The target was a helix-turn-helix transcriptional regulator from Sphingomonadales, possibly a single domain of it.

Target sequence: MPIKSASDAPASEHLIFARRLKEARKEIGLSQGRLSELAGLDRSYISNLERGSANPSLLKMSQLARIVGRSVSDLLRG

The starting binder was a nanobody: QVQLQESGGGLVQPGGSLTLSCAASGYTFGIAPMGWFRQAPGKENEGVAAILVAVGYTTYADSVKGRFTISRDNAKDTVYLRMNSLKPEDTAIYYCASKVWDSALGRYADYWGQGTQVTVSS

Co-folded model of the target and the binder:
């Protein structure tokens, strides 16, 4: 199985989502703590996710995107 | 394309009430954060109240907590600022603003209304 470029790998998508979620959260002035409360998640999960250490489900990504006023597809663009 | 239009300003006596409206158009999914800002003569622009429309989360400046309420009517794409117990120091031009994600540009863009004057004096 050939190794794809970083932009094609699942880990690459987690890192893109993590970076873009962090950017969107900061842009609208939310702390990690406040985002976790609004999403019904632990603060440590948000911290891990933004570091690229979590593997969020599509449902989780949807919930987070909605809170920051973007679509999942927007947060996954490279 | 995004347009914000305020209304409801005017002259009111101390202790009185006003409700400001901000009608929004030209954007769709994930209706962006909406906020009210004000600027008094000789002062910097300050945030007054904000709402994360998708989830209904609200925040307020300390100076207006307990007196002002931000709300939204999703059917009309309108946010409101109900201002009670108005004081002379609330006198300012009030602006609504939004930070809207533009997928085509790949960035948030700031949009501001024209402003509506609120004057609190006896």
């Amino acid at each position: 199985m050939p190794i794809k470029s970083a932009s094609d790998a699942p880990a690459s998508e987690h890192l893109i989502f993590a970076r873009r979620l962090k950017e969107a959260r900061k842009e609208i002035g939310l702390s990690q703590g406040r985002l976790s409360e609004l999403a019904g998640l632990d603060r440590s999960y948000i911290s891990n996710l933004e570091r690229g250490s979590a593997n969020p489900s599509l449902l989780k990504m949807s919930q987070l995107a909605r809170i920051v006023g973007r679509s999942v597809s927007d947060l996954l663009r490279g | 394309q995004v347009q914000l239009q305020e209304s409801g300003g005017g002259l009111v006596q101390p202790g009185g009430s006003l409700t400001l409206s901000c009608a929004a158009s030209g954007y769709t999914f994930g209706i962006a954060p909406m906020g009210w800002f004000r600027q008094a003569p000789g002062k910097e622009n300050e945030g007054v109240a904000a709402i994360l429309v998708a989830v209904g989360y609200t925040t307020y400046a300390d100076s207006v907590k307990g007196r002002f309420t931000i709300s939204r009517d999703n059917a009309k794409d309108t946010v409101y600022l109900r201002m009670n117990s108005l004081k002379p120091e609330d006198t300012a031009i009030y602006y609504c603003a939004s930070k809207v994600w533009d997928s085509a540009l790949g960035r948030y863009a700031d949009y501001w209304g024209q402003g509506t004057q609120v004057t609190v004096s006896s």

The site combined hydrophobic target residues (Ala24, Ile28, Leu30, Leu38, Ile67, Val68) with charged ones (Glu27, Arg34, Arg66, Arg70, Asp74). The nanobody reached it with all three binding loops, CDR1 to CDR3, numbered here sequentially along the chain. Nothing was measured in a lab; every structure and outcome was computed.

## Design 1

With tyrosine in place of Ala32 in CDR1, predicted binding appeared diminished. The alanine had made no steady contact, and the variant had no reliable pose to explain the loss.

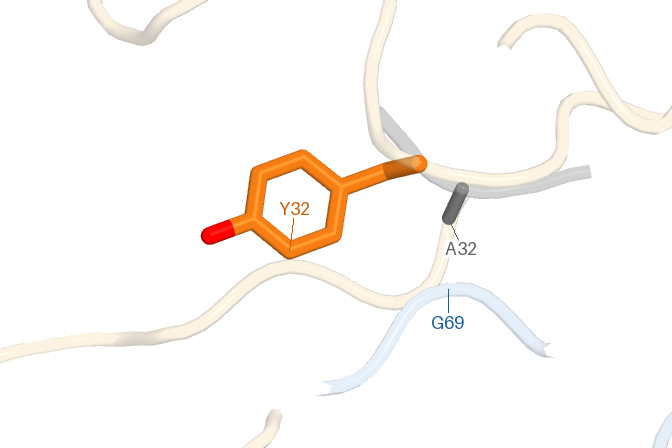
Tyrosine in place of Ala32 near target Gly69, with the old side chain gray, the new one orange and target residues blue. Dashes in these pictures mark polar contacts in a single prediction; the text goes by what most predictions agree on, which may be fewer bonds.

## Design 2

Glutamine in place of Gly30, arginine in place of Tyr57, phenylalanine in place of Ser103 and tryptophan in place of Tyr108 lost to the best design so far in predicted binding. The last three positions had all hydrogen-bonded to the target. The new pose was uncertain, and no single replacement could be blamed.

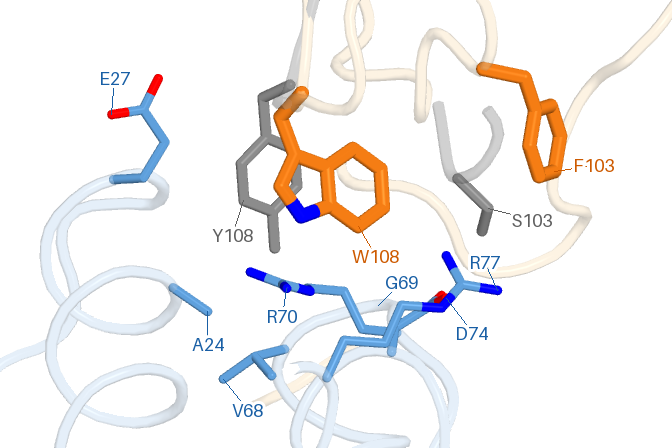
Trp108 and Phe103, laid onto the earlier pose, near target Glu27, Val68, Asp74 and Arg77.

## Design 3

Asparagine in place of Val55 in CDR2 was predicted to reduce affinity. The valine had only grazed the target's Leu38, Arg66 and Ile67. No dependable pose emerged, but a polar amide may have suited those two hydrophobic neighbors poorly.

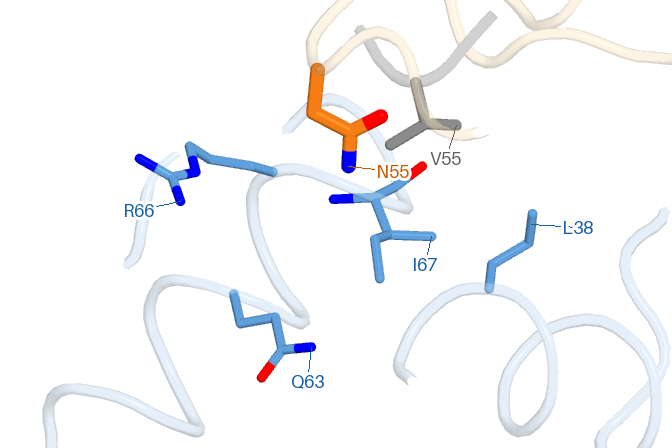
Asparagine in place of Val55, near target Leu38, Arg66 and Ile67.

## Design 4

With lysine in place of Tyr57 in CDR2, modelled binding appeared weaker. The tyrosine had hydrogen-bonded to the target's Arg34 and packed against it and Leu38. The variant could not be placed confidently; losing the ring and adding positive charge beside an arginine were both plausible costs.

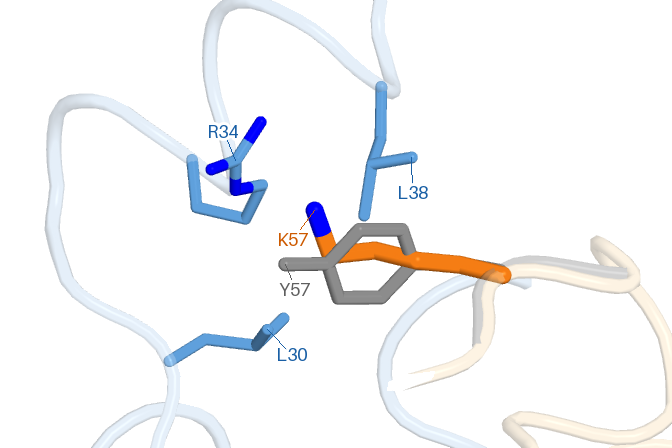
Lysine in place of Tyr57, laid onto the earlier pose, near target Arg34 and Leu38.

## Design 5

Lysine in place of Pro33 in CDR1 held a large predicted advantage over the best design so far. Proline had rested against the target's Ile28, whereas lysine hydrogen-bonded to that residue's backbone, and the binder's Lys99 now packed on Ile28 too. A long hydrogen-bond donor apparently added a polar link while the packing was made up nearby. Lys33 was carried forward.

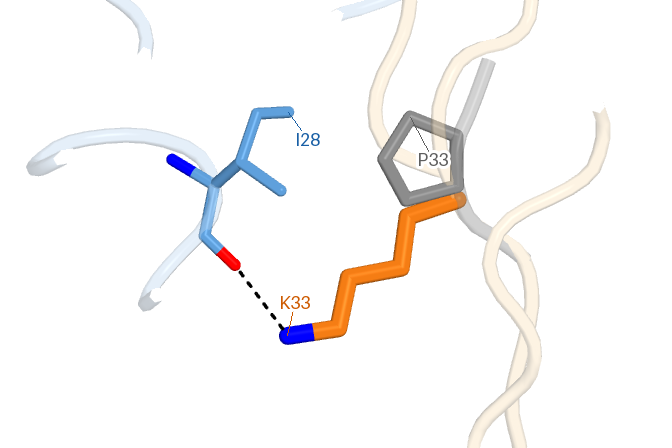
Lysine in place of Pro33, beside target Ile28.

## Design 6

Serine in place of Lys33, arginine in place of both Tyr57 and Ser103, and phenylalanine in place of Tyr108 were predicted to cut affinity sharply. The pose was unresolved. Serine was probably too short for the bond to the target's Ile28, and phenylalanine lacked the hydroxyl that could bond to the backbone of Val68.

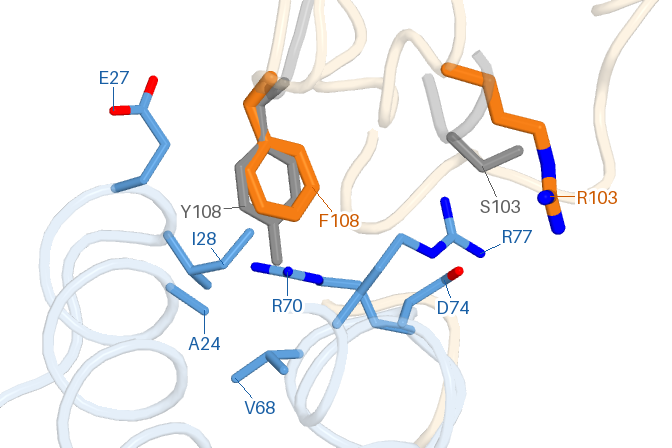
Phe108 and Arg103, laid onto the earlier pose, near target Ile28, Val68, Asp74 and Arg77.

## Design 7

With isoleucine in place of Leu52 in CDR2, predicted binding appeared essentially unaffected. Packing on the target's Leu30 gave way to glancing contact with Ile28 and Ile67, suggesting that this particular contact was dispensable. Leucine stayed.

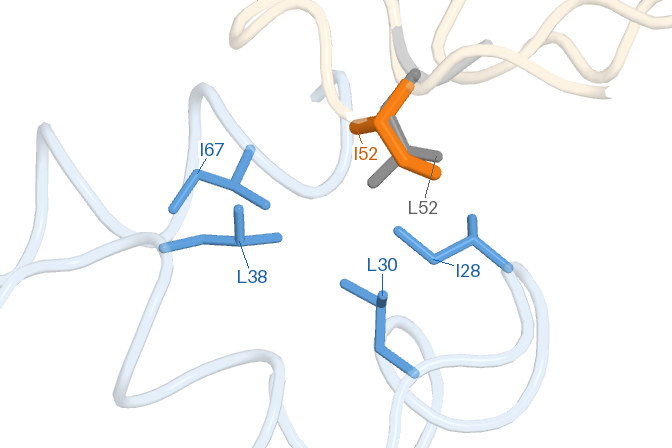
Isoleucine in place of Leu52, among target Ile28, Leu30, Leu38 and Ile67.

## Design 8

Proline in place of Lys33, tyrosine in place of Trp101, alanine in place of Leu105 and leucine in place of Ala109 fell far behind the best design so far in modelled binding. Both gains at the target's Ile28, the backbone bond and the packing by the binder's Lys99, vanished. Tyr101 still packed on the target's Arg70 and Asp74, but hydrogen-bonded to Arg70 instead of Asp74. Positions 105 and 109 made no steady contact either way. Undoing design 5 probably contributed.

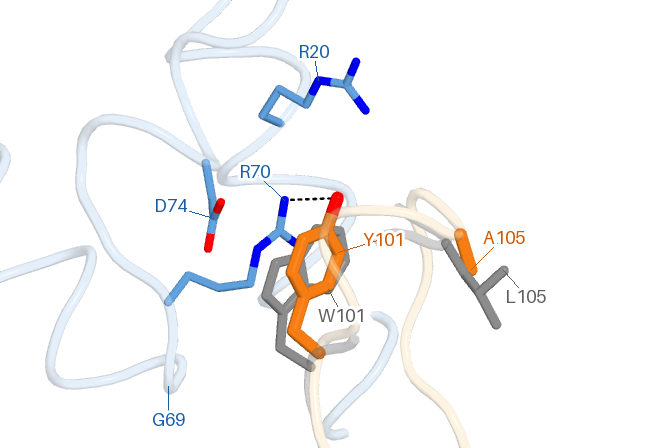
Tyr101 and Ala105, with target Arg20, Arg70 and Asp74.

## Design 9

Alanine in place of Gly30, aspartate in place of Ala32, threonine in place of Ala54 and arginine in place of Ser103 were expected to lower affinity greatly. No trustworthy pose resulted. Aspartate may have been unwelcome by the target's hydrophobic Ile28 and Val68, and threonine may have crowded Arg66, to which the binder's Ala54 had made a backbone hydrogen bond.

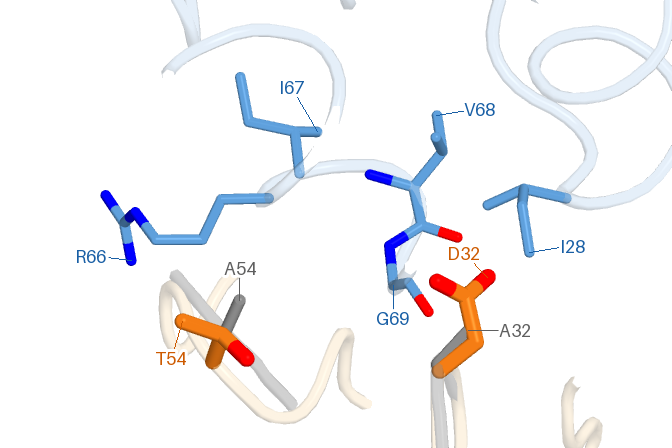
Asp32 and Thr54, laid onto the earlier pose, near target Ile28, Arg66 and Val68.

## Design 10

With serine in place of Gly30, tyrosine in place of Ala32, glycine in place of Ala54 and threonine in place of Lys99, predicted binding appeared much diminished. Lys99 had formed a salt bridge with the target's Glu27 and packed on Glu27 and Ile28. Threonine offered neither its charge nor its reach, though the pose was too uncertain to confirm a cause.

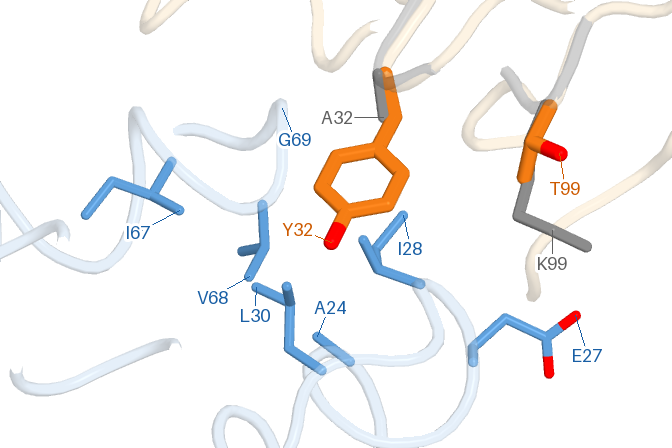
Tyr32 and Thr99, laid onto the earlier pose, near target Glu27, Ile28 and Val68.

## Design 11

Arginine in place of Leu52 left the best design so far with a large predicted advantage. Leucine had packed on the target's Leu30, and the variant found no convincing pose. Since isoleucine had been tolerated, a long, charged side chain in these hydrophobic surroundings was the likely problem.

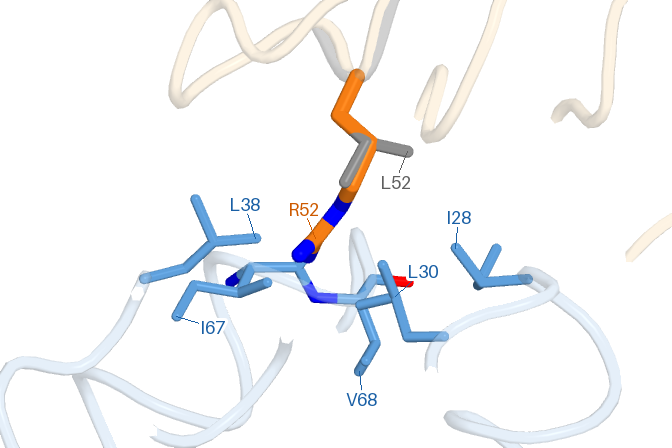
Arginine in place of Leu52, laid onto the earlier pose, near target Ile28, Leu30, Leu38 and Ile67.

## Design 12

Glutamine in place of Ala32, asparagine in place of Val55, phenylalanine in place of Tyr57 and lysine in place of Tyr108 were predicted to reduce affinity steeply. The pose was unreliable. Val55, by now packed on the target's Leu38, turned polar, while the hydroxyl at 57 and the ring at 108 were lost; any of these could have mattered.

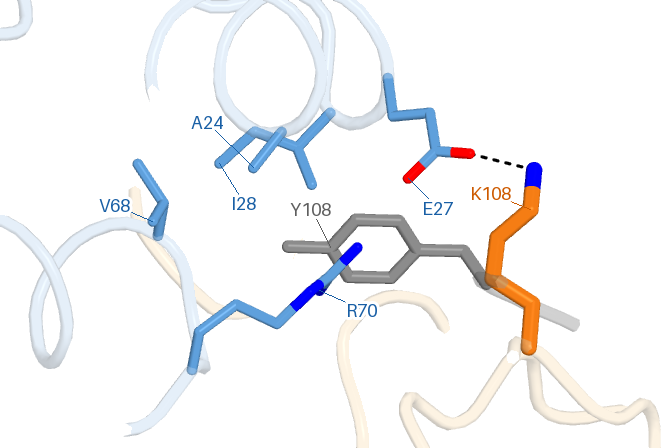
Lysine in place of Tyr108, near target Ala24, Glu27, Ile28, Val68 and Arg70.

## Design 13

With glycine in place of Lys33, phenylalanine in place of both Leu52 and Trp101, and valine in place of Tyr57, computed binding appeared far weaker. No pose was dependable. The side chains able to hydrogen-bond to the target's Ile28, Arg34 and Asp74 had all gone at once.

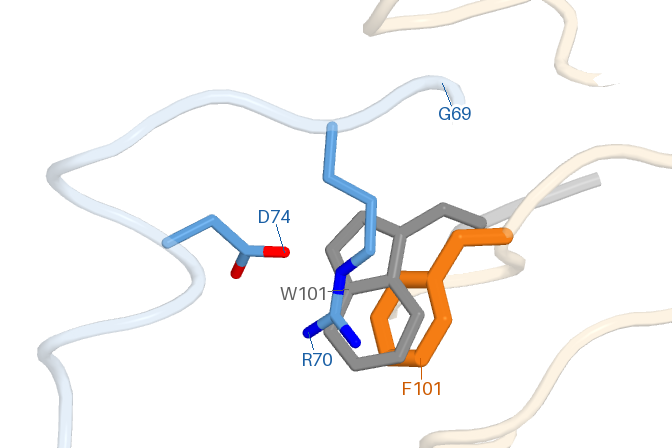
Phenylalanine in place of Trp101, near target Arg70 and Asp74.

## Design 14

Asparagine in place of Tyr57, tyrosine in place of Trp101, leucine in place of Ser103 and glutamine in place of Tyr108 trailed the best design so far by a wide predicted margin. The complex was unresolved. Amides could still hydrogen-bond, but probably could not cover the target's Leu38 and Ile28 as the tyrosine rings had.

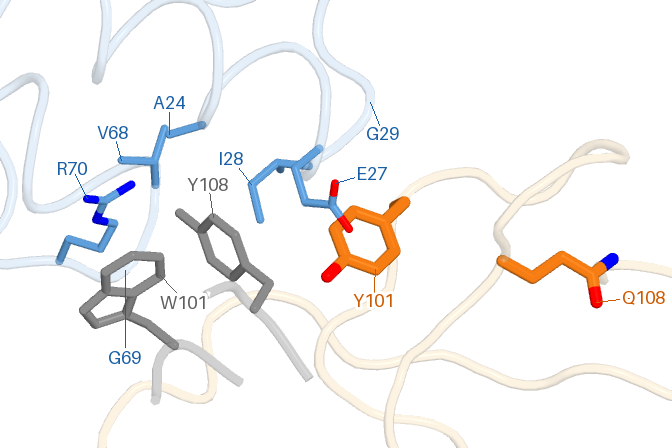
Gln108 and Tyr101, laid onto the earlier pose, near target Glu27, Ile28, Val68 and Arg70.

## Design 15

Glutamate in place of Leu52, leucine in place of Ala54, threonine in place of Val55 and arginine in place of Tyr57 were predicted to be strongly affinity-reducing. The pose was again uncertain. CDR2 had packed on the target's Leu30 and Leu38, and charged or polar groups plausibly fitted that patch badly.

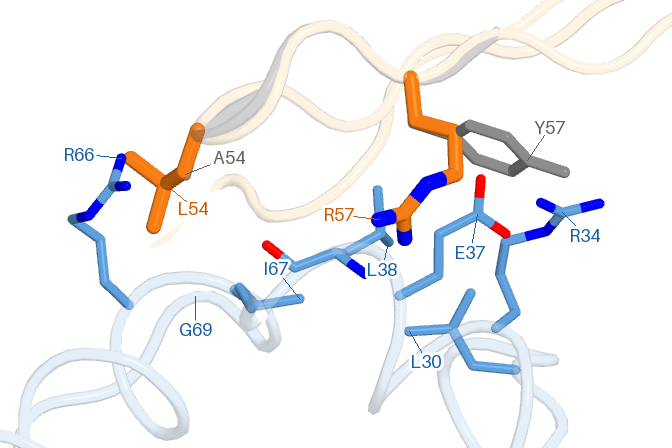
Leu54 and Arg57, laid onto the earlier pose, near target Arg34, Leu38 and Arg66.

## Design 16

With histidine in place of Tyr108 in CDR3, predicted binding appeared greatly diminished. Histidine hydrogen-bonded to the target's Glu27 and still lay against Arg70, but lost the packing on Ala24, Glu27 and Ile28 and the bond to the Val68 backbone. The binder's Lys99 also traded its Glu27 salt bridge for a bond to that residue's backbone. New polar contacts apparently could not make up for tyrosine's coverage and reach.

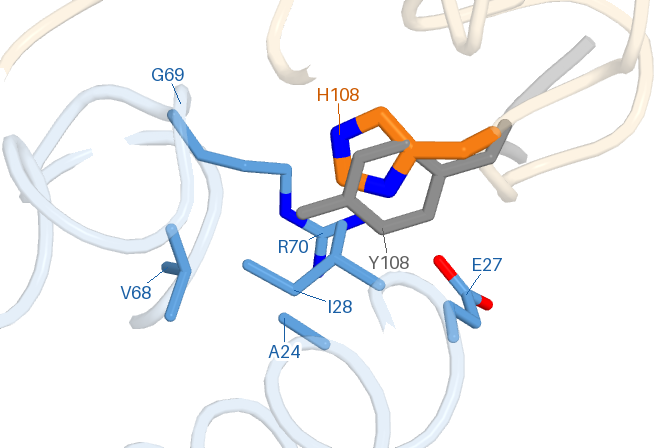
Histidine in place of Tyr108, among target Ala24, Glu27, Ile28, Val68 and Arg70.

## Design 17

Methionine in place of Ser103 in CDR3 roughly tied with the best design so far in predicted binding. The serine had originally hydrogen-bonded to the target's Asp74 and Arg77, but since design 5 had only brushed them, as methionine now did. The position seemed peripheral, and serine stayed.

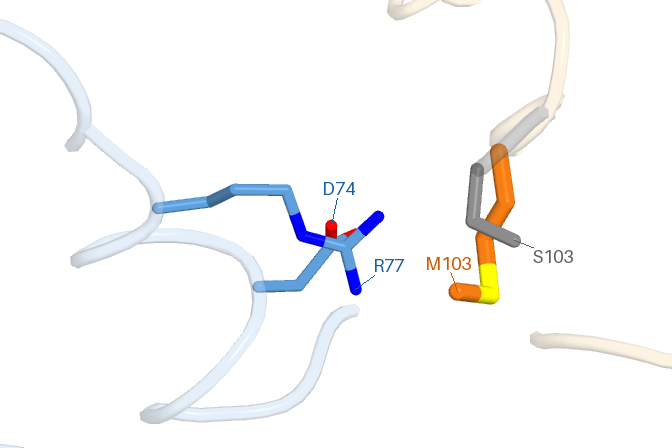
Methionine in place of Ser103, near target Asp74 and Arg77.

## Design 18

Asparagine in place of Gly30, tyrosine in place of Ala32, isoleucine in place of Leu52 and serine in place of Ala104 were predicted to enhance affinity. Tyr32 packed on the target's Ile28, Ile67 and Val68, where alanine had made only faint contact, and Ile52 shifted to Leu38. The binder's Val55 gained packing on Ile67, and its Tyr108 a backbone bond to Glu27. Asn30 only skimmed the target, and Ser104 made no steady contact.

The binder gave up the Lys33 bond to Ile28, the Ala54 bond to Arg66 and the Lys99 packing on Glu27. Broader hydrophobic contact may have outweighed these losses. Yet Tyr32 had fared poorly in designs 1 and 10, and Ile52 alone had been neutral, so the gain could be credited only to the combination. All four were carried forward.

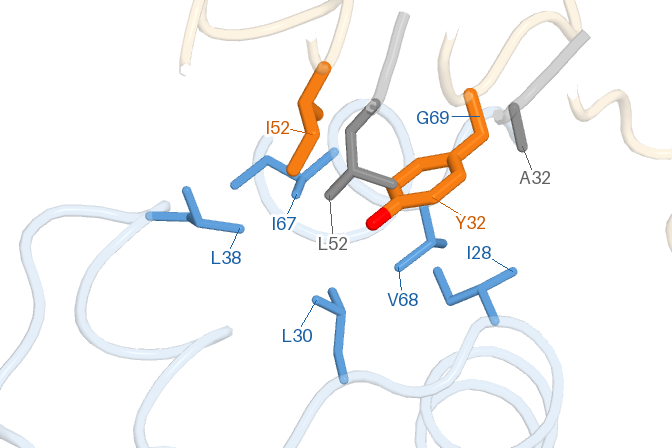
Tyr32 and Ile52, among target Ile28, Leu30, Leu38, Ile67 and Val68.

## Design 19

With leucine in place of Phe29, glycine in place of Tyr32 and phenylalanine in place of both Tyr57 and Tyr108, modelled binding appeared much weaker. Phe29 had been marginal, but the other replacements removed the ring lying on the target's Ile28, Ile67 and Val68 and the hydroxyls able to bond to Arg34 and Val68. No reliable pose showed which mattered most.

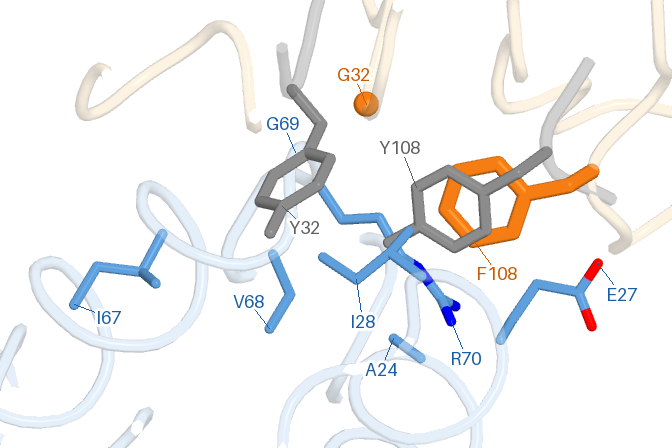
Phe108 and Gly32, near target Glu27, Ile28, Ile67 and Val68.

## The final design and the target's preferences

Design 18 was the best overall, carrying Asn30, Tyr32, Lys33, Ile52 and Ser104. It was predicted to bind far better than the start, with a moderately confident interface.

Final sequence: QVQLQESGGGLVQPGGSLTLSCAASGYTFNIYKMGWFRQAPGKENEGVAAIIVAVGYTTYADSVKGRFTISRDNAKDTVYLRMNSLKPEDTAIYYCASKVWDSSLGRYADYWGQGTQVTVSS

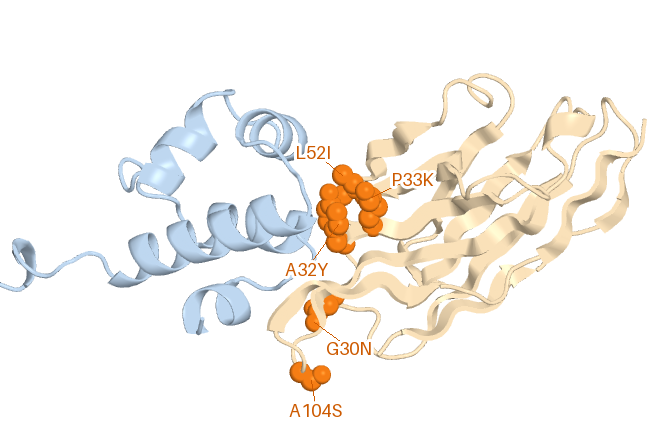
The final complex, with the target pale blue, the binder pale orange and side chains that differ from the start as orange spheres.

The predictions favored hydrophobic cover over the target's Ile28, Leu38, Ile67 and Val68, edged with hydrogen bonds. On the binder, that meant tyrosine at 108 against Ala24, Glu27 and Ile28, bonding to the Val68 backbone, and tyrosine at 57 against Leu38, bonding to Arg34. Aliphatic residues suited 52 and 55, and tyrosine suited 32 only alongside the other final replacements. Lysine at 33 gave the one large isolated gain, although its hydrogen bond did not survive into the final model. Ala54 on the target's Arg66, Lys99 on Ile28, and Trp101 on Arg70 and Asp74 completed the interface, but none was tested alone.

The predictions disfavored positive charge at binder positions 52 and 57, a polar amide at 55 and a smaller, more polar ring at 108. Every design that replaced Tyr57 or Tyr108 was predicted to bind worse, whereas position 103 tolerated methionine.